The target is an ABC transporter domain-containing protein from Pythium insidiosum, possibly a single domain of it.

Target sequence: MLFSGTLRFNMDPFNEKNDAELWDVLKKVHLYDVVQRWGCGLEYEIAEKGENLSVGQRQLLCIARALIRESKLWRQ

Starting nanobody (VHH), numbered sequentially along the chain: QVQLQESGGGLVQAGGSLRLSCAAAGRIPDNYVMGWFRQAPGKEREFVGTMSWSIGITYYADSVKGRFIISRDNAKNTVYLQMNSLKPEDTAVYYCAAYDVGYAPGEDSEYWGQGTQVTVSS

A model of the two together, with the target as the first chain:
């Protein structure tokens, strides 16, 4: 679920990761090049429920947030 | 262009398990995301869960979290939905989708299977 706010906030609402880590997550979910083209980086504004994004873009952002919250699950 | 075919649906008693498959006819590009959706009669289609094809990381709707597991077989270009602890409210047609995520906000291409019926009896 996405909320009105920045891409940074939607990815990392508890501010647990630095910028380099957030960009690395975006690269892993194949949104790095996409977000770079939007022109605002991590400060890009997301509409409520992510309505300004496509379904696939919203899914990848939710995956990115899950990756950040549960990073220990794949760092074995 | 991806062509998707779901299989594995059927009738199952509440508390039971069922595994759905979604086979792609060709290679799935690494940037795609694969999703499962469902639609019960008279209701809007609802999100079930999704998986990044390249890294296999998943995200689930709250209503199925802990009961449903998405997995993949890269060699077979197939995504699975393992459904455990099934409830009558899980009764729906289940759809597999693939998304080729576009660069502009709001842009992607989406590809859908034809759906497979899951019926959970009480």
């Amino acid at each position: 679920m996405l909320f009105s706010g920045t891409l940074r906030f939607n990815m990392d609402p508890f501010n647990e990761k630095n910028d380099a880590e957030l960009w690395d997550v975006l690269k892993k979910v194949h949104l790095y090049d996409v977000v770079q083209r939007w022109g605002c980086g991590l400060e890009y504004e997301i509409a409520e429920k992510g309505e300004n994004l496509s379904v696939g873009q919203r899914q990848l952002l939710c995956i990115a947030r899950a990756l950040i919250r549960e990073s220990k699950l794949w760092r074995q | 262009q991806v062509q998707l075919q779901e299989s594995g649906g059927g009738l199952v008693q509440a508390g039971g398990s069922l595994r759905l498959s979604c086979a792609a006819a060709g290679r799935i590009p690494d940037n795609y995301v694969m999703g499962w959706f469902r639609q019960a009669p008279g209701k809007e289609r609802e999100f079930v869960g999704t998986m990044s094809w390249s890294i296999g990381i998943t995200y689930y709707a709250d209503s199925v979290k802990g009961r449903f597991i998405i997995s993949r077989d890269n060699a077979k270009n197939t995504v699975y939905l393992q459904m455990n602890s099934l409830k009558p409210e899980d009764t729906a047609v289940y759809y597999c989708a693939a998304y080729d995520v576009g660069y502009a906000p709001g842009e992607d291409s989406e590809y859908w299977g034809q759906g497979t019926q899951v019926t959970v009896s009480s």

All structures and binding effects described here are computed rather than measured.

The first trial introduces p.Gly102Leu into CDR3 of the starting design, which serves as the reference, and the variant is predicted to bind much more weakly. Gly102 hydrogen-bonds through its backbone to the target's Gln57, whereas the leucine variant cannot be placed reliably. A bulky side chain may crowd this stretch or restrict its backbone.

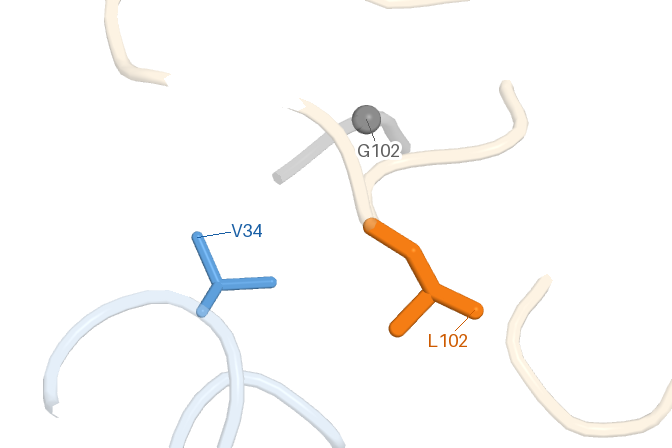
The p.Gly102Leu site near target Val34, with the old side chain in gray, the new one in orange and target residues in blue. In every panel, a dashed line is a polar contact in that particular model; the discussion ignores those that don't recur across predictions.

With p.Tyr99Leu, also in CDR3, the nanobody is a poorer predicted binder. Tyr99 lies against the target's helical residues Val55, Gly56 and Gln59. The variant's position is uncertain, but leucine plausibly covers this surface less well than a broad, flat ring.

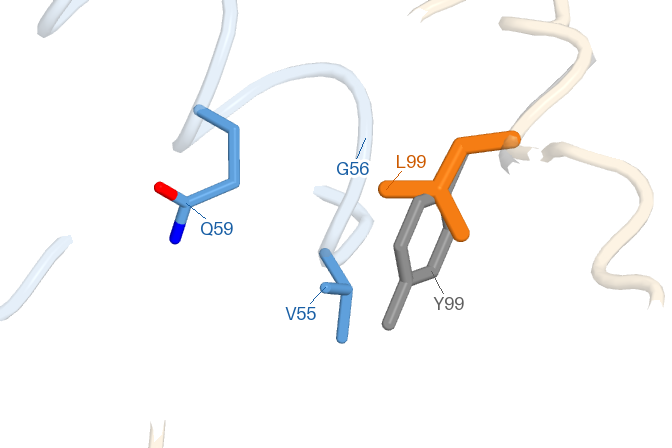
The p.Tyr99Leu substitution beside target Val55, Gly56 and Gln59.

Combining p.Asp30Ser and p.Asn31Thr in CDR1 with p.Ala104Pro in CDR3 gives a large predicted loss. In the reference, the Asp30 backbone hydrogen-bonds to the target's His30, Asn31 rests against that histidine, and the Ala104 backbone bonds to target Gln57. Proline restricts the backbone and lacks an amide hydrogen, but no dependable arrangement emerges and no substitution can be singled out.

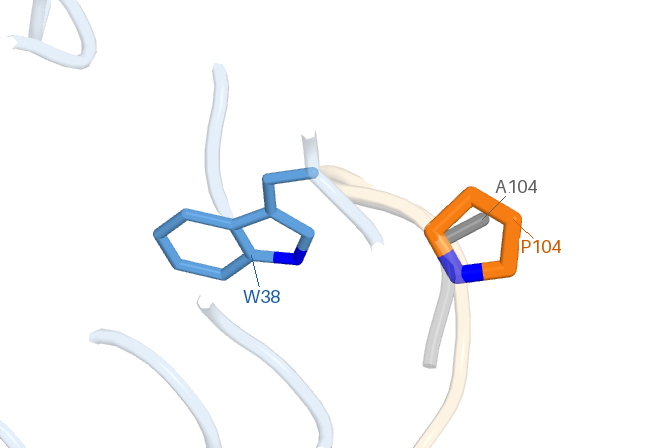
The p.Ala104Pro substitution near target Trp38.

The p.Val101His variant is expected to be a far weaker binder. Val101, in CDR3, fits against Gly56, Gln57 and Leu60 of the target. No trustworthy complex is obtained with histidine, whose ring may be too large for a space that suits a compact, branched side chain.

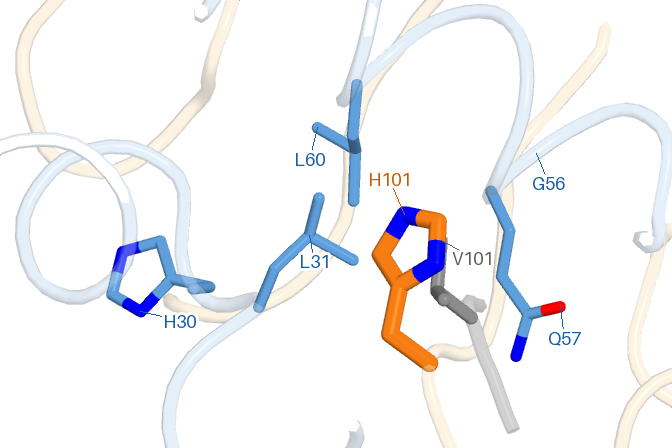
The p.Val101His substitution among target His30, Leu31, Gly56, Gln57 and Leu60.

A trial of p.Tyr99Gly is predicted to bind much worse. Glycine leaves no side chain to cover target Val55, Gly56 and Gln59, and the binding mode becomes uncertain. The loss exceeds that with leucine, suggesting that hydrophobic bulk partly substitutes for the ring.

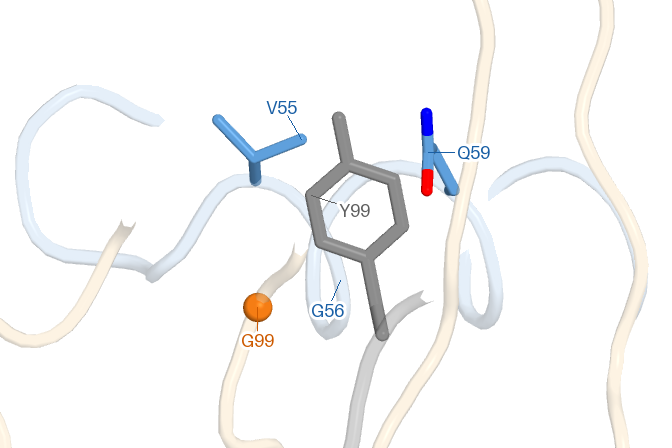
The p.Tyr99Gly substitution facing target Val55, Gly56 and Gln59.

In CDR1, p.Val33Ser produces a large predicted loss. Val33 makes a nonpolar contact with the target's Leu60, while the serine variant finds no convincing orientation. A smaller, polar side chain probably complements leucine poorly, since burying a hydroxyl without a partner is costly.

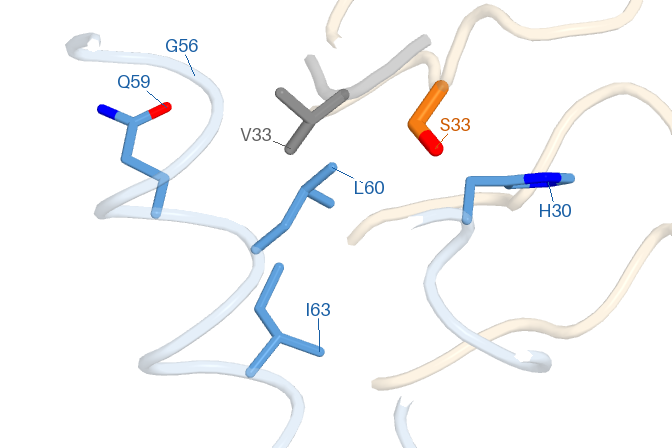
The p.Val33Ser substitution near target Gln59, Leu60 and Ile63.

Together, p.Met51Phe in CDR2 and p.Tyr99Gly and p.Glu107Asp in CDR3 make a much poorer predicted binder, with no reliable placement. In the reference, Met51 only grazes target Ile63, and the Glu107 backbone bonds to target Gln57. Removing the Tyr99 ring is already very damaging alone, so little can be inferred about the other substitutions.

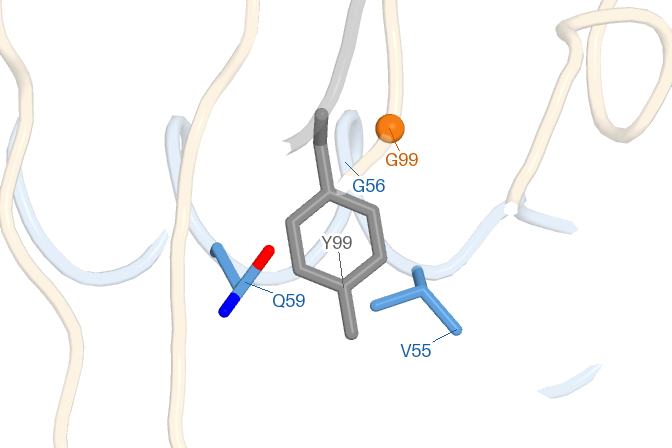
The p.Tyr99Gly site of the combined variant, with target Val55, Gly56 and Gln59.

The conservative p.Ile57Leu, in CDR2, is predicted to bind more weakly. Ile57 nestles against Ile63 and Leu67 on a target helix, and the leucine variant's contacts cannot be established. Because the two side chains are isomers, shape is a likelier cause than hydrophobicity.

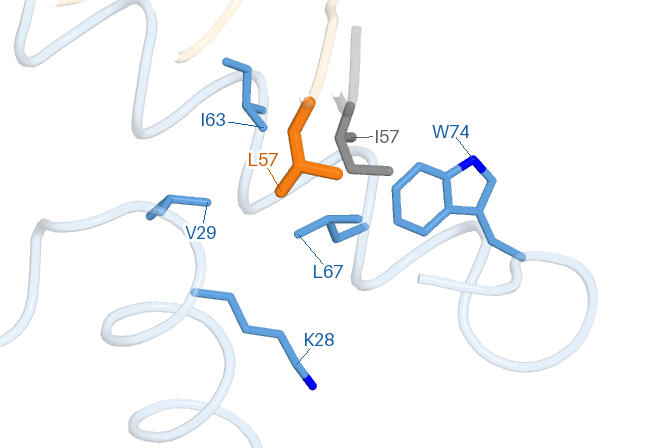
The p.Ile57Leu substitution near target Val29, Ile63 and Leu67.

The next trial joins p.Ser52Asp in CDR2 to p.Tyr103Phe and p.Asp108Ile in CDR3, and the result is expected to be a much weaker binder. In the reference, Ser52 touches target Ile63, while Tyr103 lies along target Asp33, Val34 and Arg37 and bonds through its backbone to Trp38. Asp108 hydrogen-bonds to the target's Ser54 and Gly56 backbone. Isoleucine cannot make those side-chain bonds, and aspartate brings charge to a nonpolar neighbor. Either might matter, but the complex is too uncertain to apportion the loss.

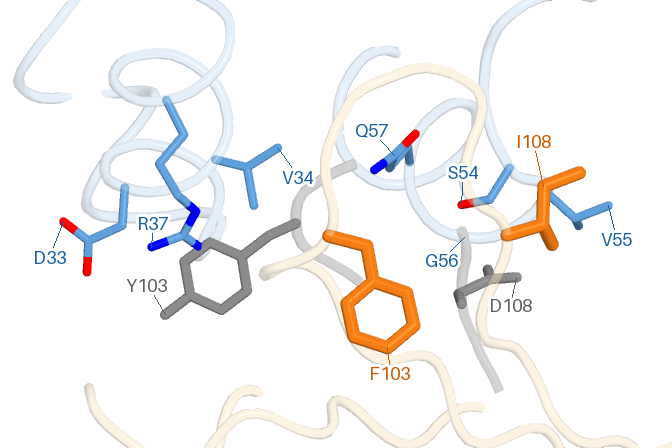
The p.Tyr103Phe and p.Asp108Ile substitutions with target Asp33, Val34, Arg37 and Ser54 to Gln57.

The CDR3 substitutions p.Val101Thr, p.Ala104Thr and p.Pro105Val together yield a large predicted gain. Thr101 keeps the contact with target Leu60 and adds a hydrogen bond to Gln57. Threonine resembles valine in shape but carries a hydroxyl, which seems suited to this partly polar site. Thr104 retains the backbone bond to target Gln57, and Val105, like proline before it, sits against target Trp38 and Tyr44. The backbone bond between Gly106 and target Asn52 disappears. The new hydrogen bond is a plausible contributor, although no substitution is isolated, and all three pass into the new reference.

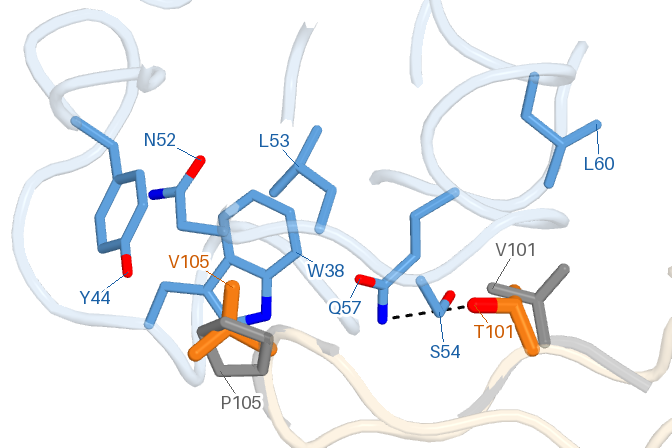
The p.Pro105Val and p.Val101Thr substitutions with target Trp38, Tyr44, Gln57 and Leu60.

Against this reference, p.Thr104Arg is predicted to bind far worse. Thr104 bonds to target Gln57 through its backbone, which arginine could in principle do as well, yet the variant has no well-defined placement. The contacts do not explain the loss.

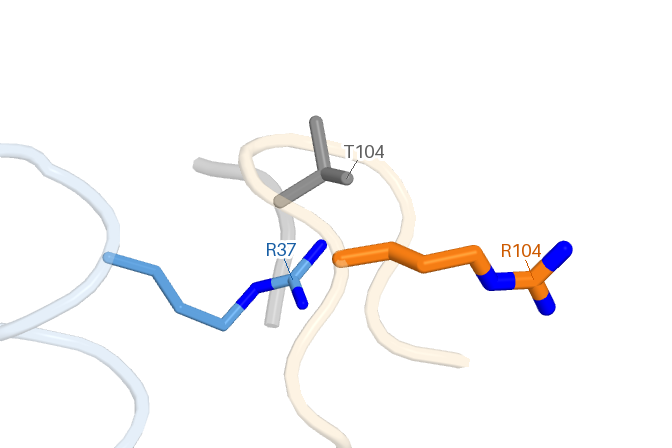
The p.Thr104Arg substitution near target Arg37.

With p.Thr101Gly, the design is a much poorer predicted binder, and its orientation is unresolved. Glycine removes both the hydroxyl that bonds to target Gln57 and the carbon surface that meets Leu60. Taken with the histidine result, this suggests that position 101 needs a side chain of modest size.

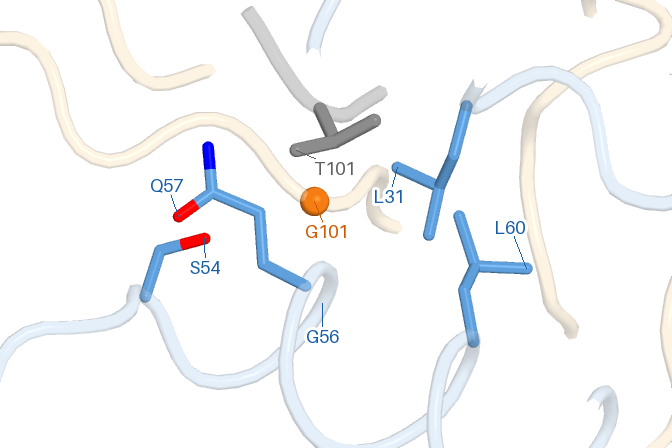
The p.Thr101Gly variant laid onto the reference pose, near target Gly56, Gln57 and Leu60.

A large predicted loss follows from p.Val33Ala, p.Ser52Gln and p.Val105Pro in combination. In the reference, Val33 contacts target Gln59 and Leu60, Ser52 meets Ile63, and Val105 meets Trp38 and Tyr44. The variant offers no credible contacts for comparison. Shrinking Val33 echoes the earlier serine result, but the glutamine or the restored proline could also be responsible.

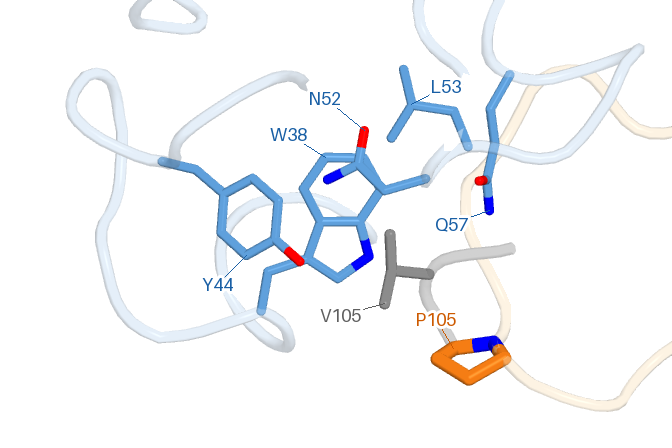
The p.Val105Pro site laid onto the reference pose, near target Trp38, Tyr44 and Leu53.

The CDR2 substitution p.Thr58Asp is predicted to bind much more weakly. Thr58 only brushes the target's Ala66, and the aspartate variant cannot be positioned with confidence. So marginal a contact does not account for the effect.

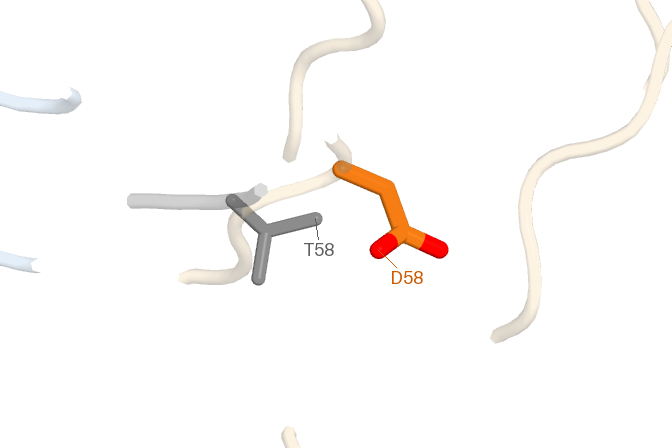
The p.Thr58Asp substitution, with no target residue close enough to be drawn.

Also in CDR2, p.Ser54Ala gives what is expected to be a far weaker binder. The nanobody's Ser54 hydrogen-bonds to His30 in a target loop, and alanine lacks the necessary hydroxyl. That bond may matter in this reference, though the hydroxyl could also support CDR2 itself, and the variant's uncertain placement leaves the question open.

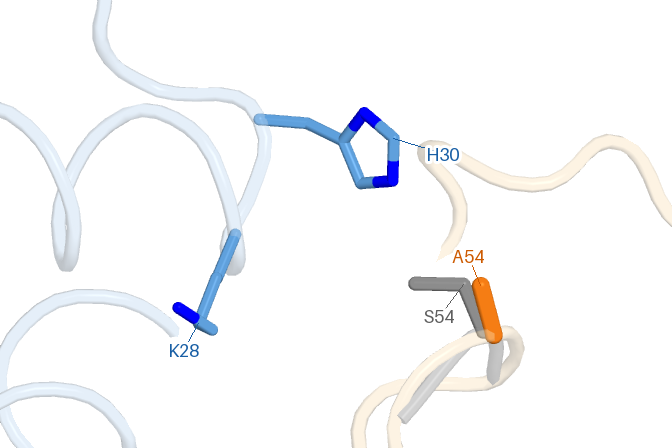
The p.Ser54Ala variant laid onto the reference pose, near target Lys28 and His30.

The p.Ser52His variant is predicted to bind more tightly. Where serine meets only target Ile63, histidine keeps that contact, reaches Val29 and hydrogen-bonds to the Val29 backbone. Its ring appears to suit the site by offering both a flat surface and a polar nitrogen. The bonds from the nanobody's Asp30 and Ser54 to target His30 are lost, so neither is indispensable once histidine is present. His52 is carried into the reference.

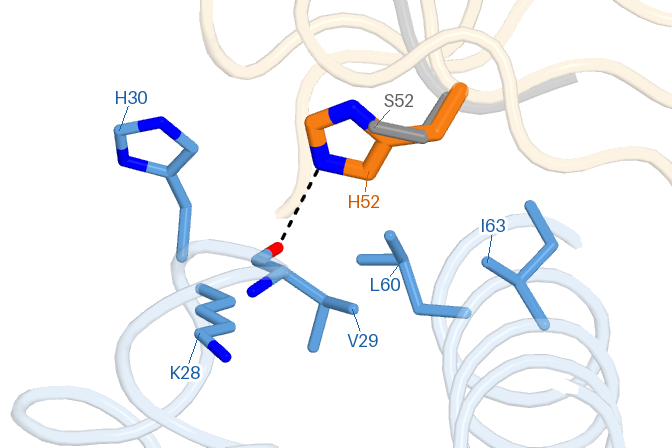
The p.Ser52His substitution among target Val29, His30, Leu60 and Ile63.

Adding p.Met51Ile, p.Thr104Arg and p.Ser109Tyr gives a better predicted binder. Ile51 skims target Ile63 as methionine does, Arg104 preserves the backbone bond to target Gln57, and CDR3 position 109 has no lasting target contact before or after. The gains lie elsewhere: the Gly102 backbone gains a bond to target Gln57, and Asp108 one to the target's Val55 backbone. This suggests an indirect adjustment of CDR3 that cannot be credited to any one substitution. Arg104 causes a large predicted loss alone in the earlier reference, so its effect seems to depend on context. All three are retained in the reference.

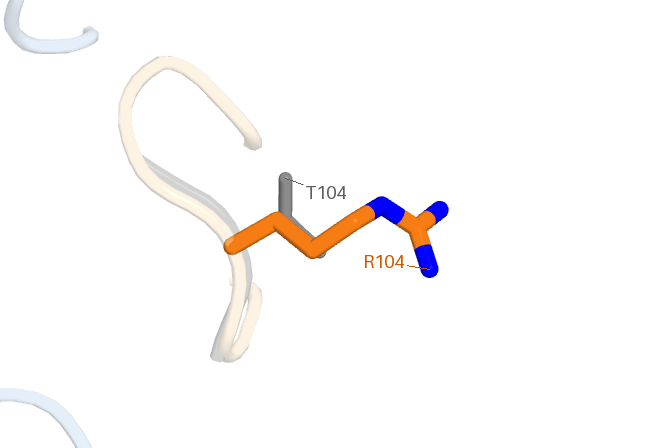
The p.Thr104Arg site of the combined variant, with no target residue close enough to be drawn.

Introducing p.Gly106Ser into CDR3 brings a large predicted loss. Gly106 bonds through its backbone to target Gln57, and the serine variant settles into no reliable arrangement. As at position 102, the loop may need glycine's small size or unusual backbone freedom.

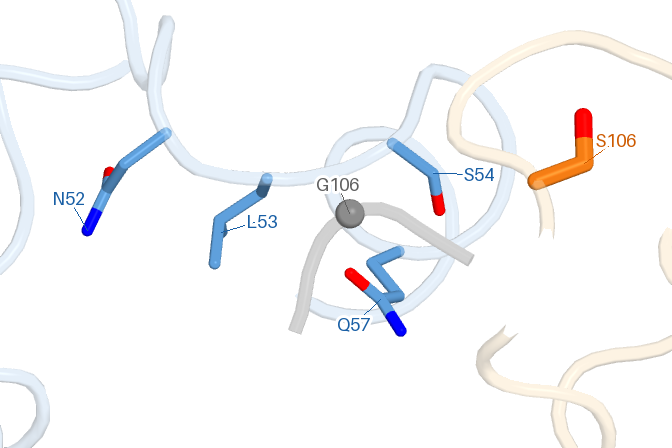
The p.Gly106Ser variant laid onto the reference pose, near target Asn52, Leu53, Ser54 and Gln57.

With p.Tyr99Phe, the nanobody is predicted to bind worse. Phenylalanine still covers target Val55, Gly56 and Gln59, but the backbone bond from Gly102 to target Gln57 is lost. Tyrosine's hydroxyl shows no bond of its own to the target, so it may help by holding CDR3 in shape. Tyr99 is kept.

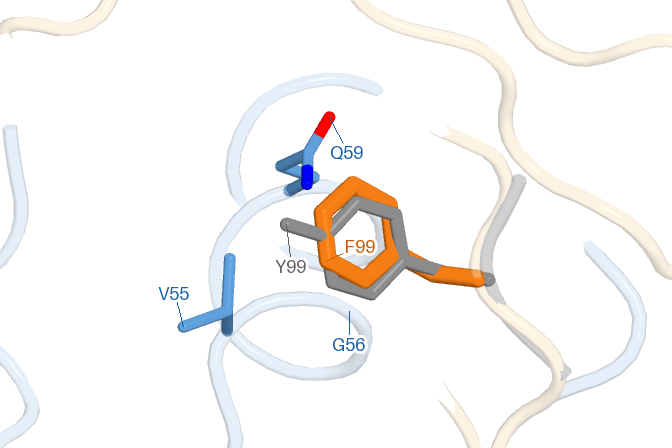
The p.Tyr99Phe substitution beside target Val55, Gly56 and Gln59.

The best design overall carries p.Met51Ile, p.Ser52His, p.Val101Thr, p.Ala104Arg, p.Pro105Val and p.Ser109Tyr relative to the start. It is predicted to bind far better than the starting nanobody, through a confidently modelled interface.

Final sequence: QVQLQESGGGLVQAGGSLRLSCAAAGRIPDNYVMGWFRQAPGKEREFVGTIHWSIGITYYADSVKGRFIISRDNAKNTVYLQMNSLKPEDTAVYYCAAYDTGYRVGEDYEYWGQGTQVTVSS

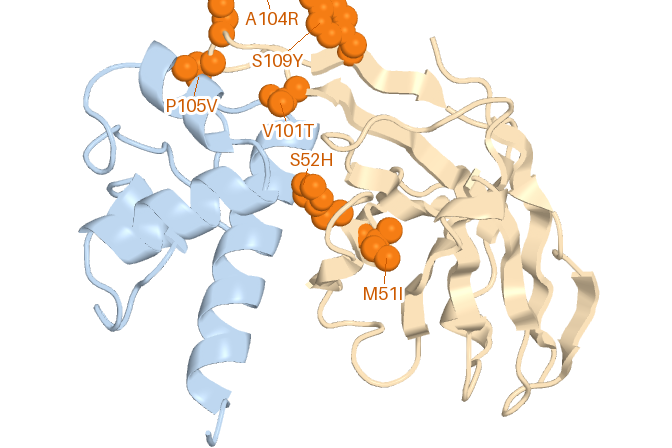
The whole final complex, with the target in pale blue, the nanobody in pale orange and the side chains that differ from the start as orange spheres.

The predictions favor a binder whose CDR3 surrounds the target's Gln57 with hydrogen bonds, from the Thr101 side chain and the backbones of Gly102, Arg104, Gly106 and Glu107. They favor glycine at 102 and 106, a compact branched residue at 101, and tyrosine at 99 over target Val55, Gly56 and Gln59. Tyr103 and Val105 extend the interface across target Val34, Arg37, Trp38 and Tyr44, while Asp108 supplies polar bonds around target Ser54, although none of these three is tested alone.

Along the target helix from Gln59 to Leu67, the preference is for closely fitting, largely nonpolar side chains: valine at 33, isoleucine at 57, and histidine at 52, which also bonds to the target's Val29 backbone. Phe47, Thr50 and Tyr59 contribute here too but remain untested, as does the proximity of like charges between framework Lys65 and target Arg69.

The substitutions to avoid, on these predictions, are those that add a side chain at 102 or 106, replace Tyr99, put histidine or glycine at 101, or make position 33 smaller and polar. Leucine at 57, alanine at 54 and aspartate at 58 are also disfavored, and arginine at 104 is supported only alongside the substitutions that accompany it in the final design.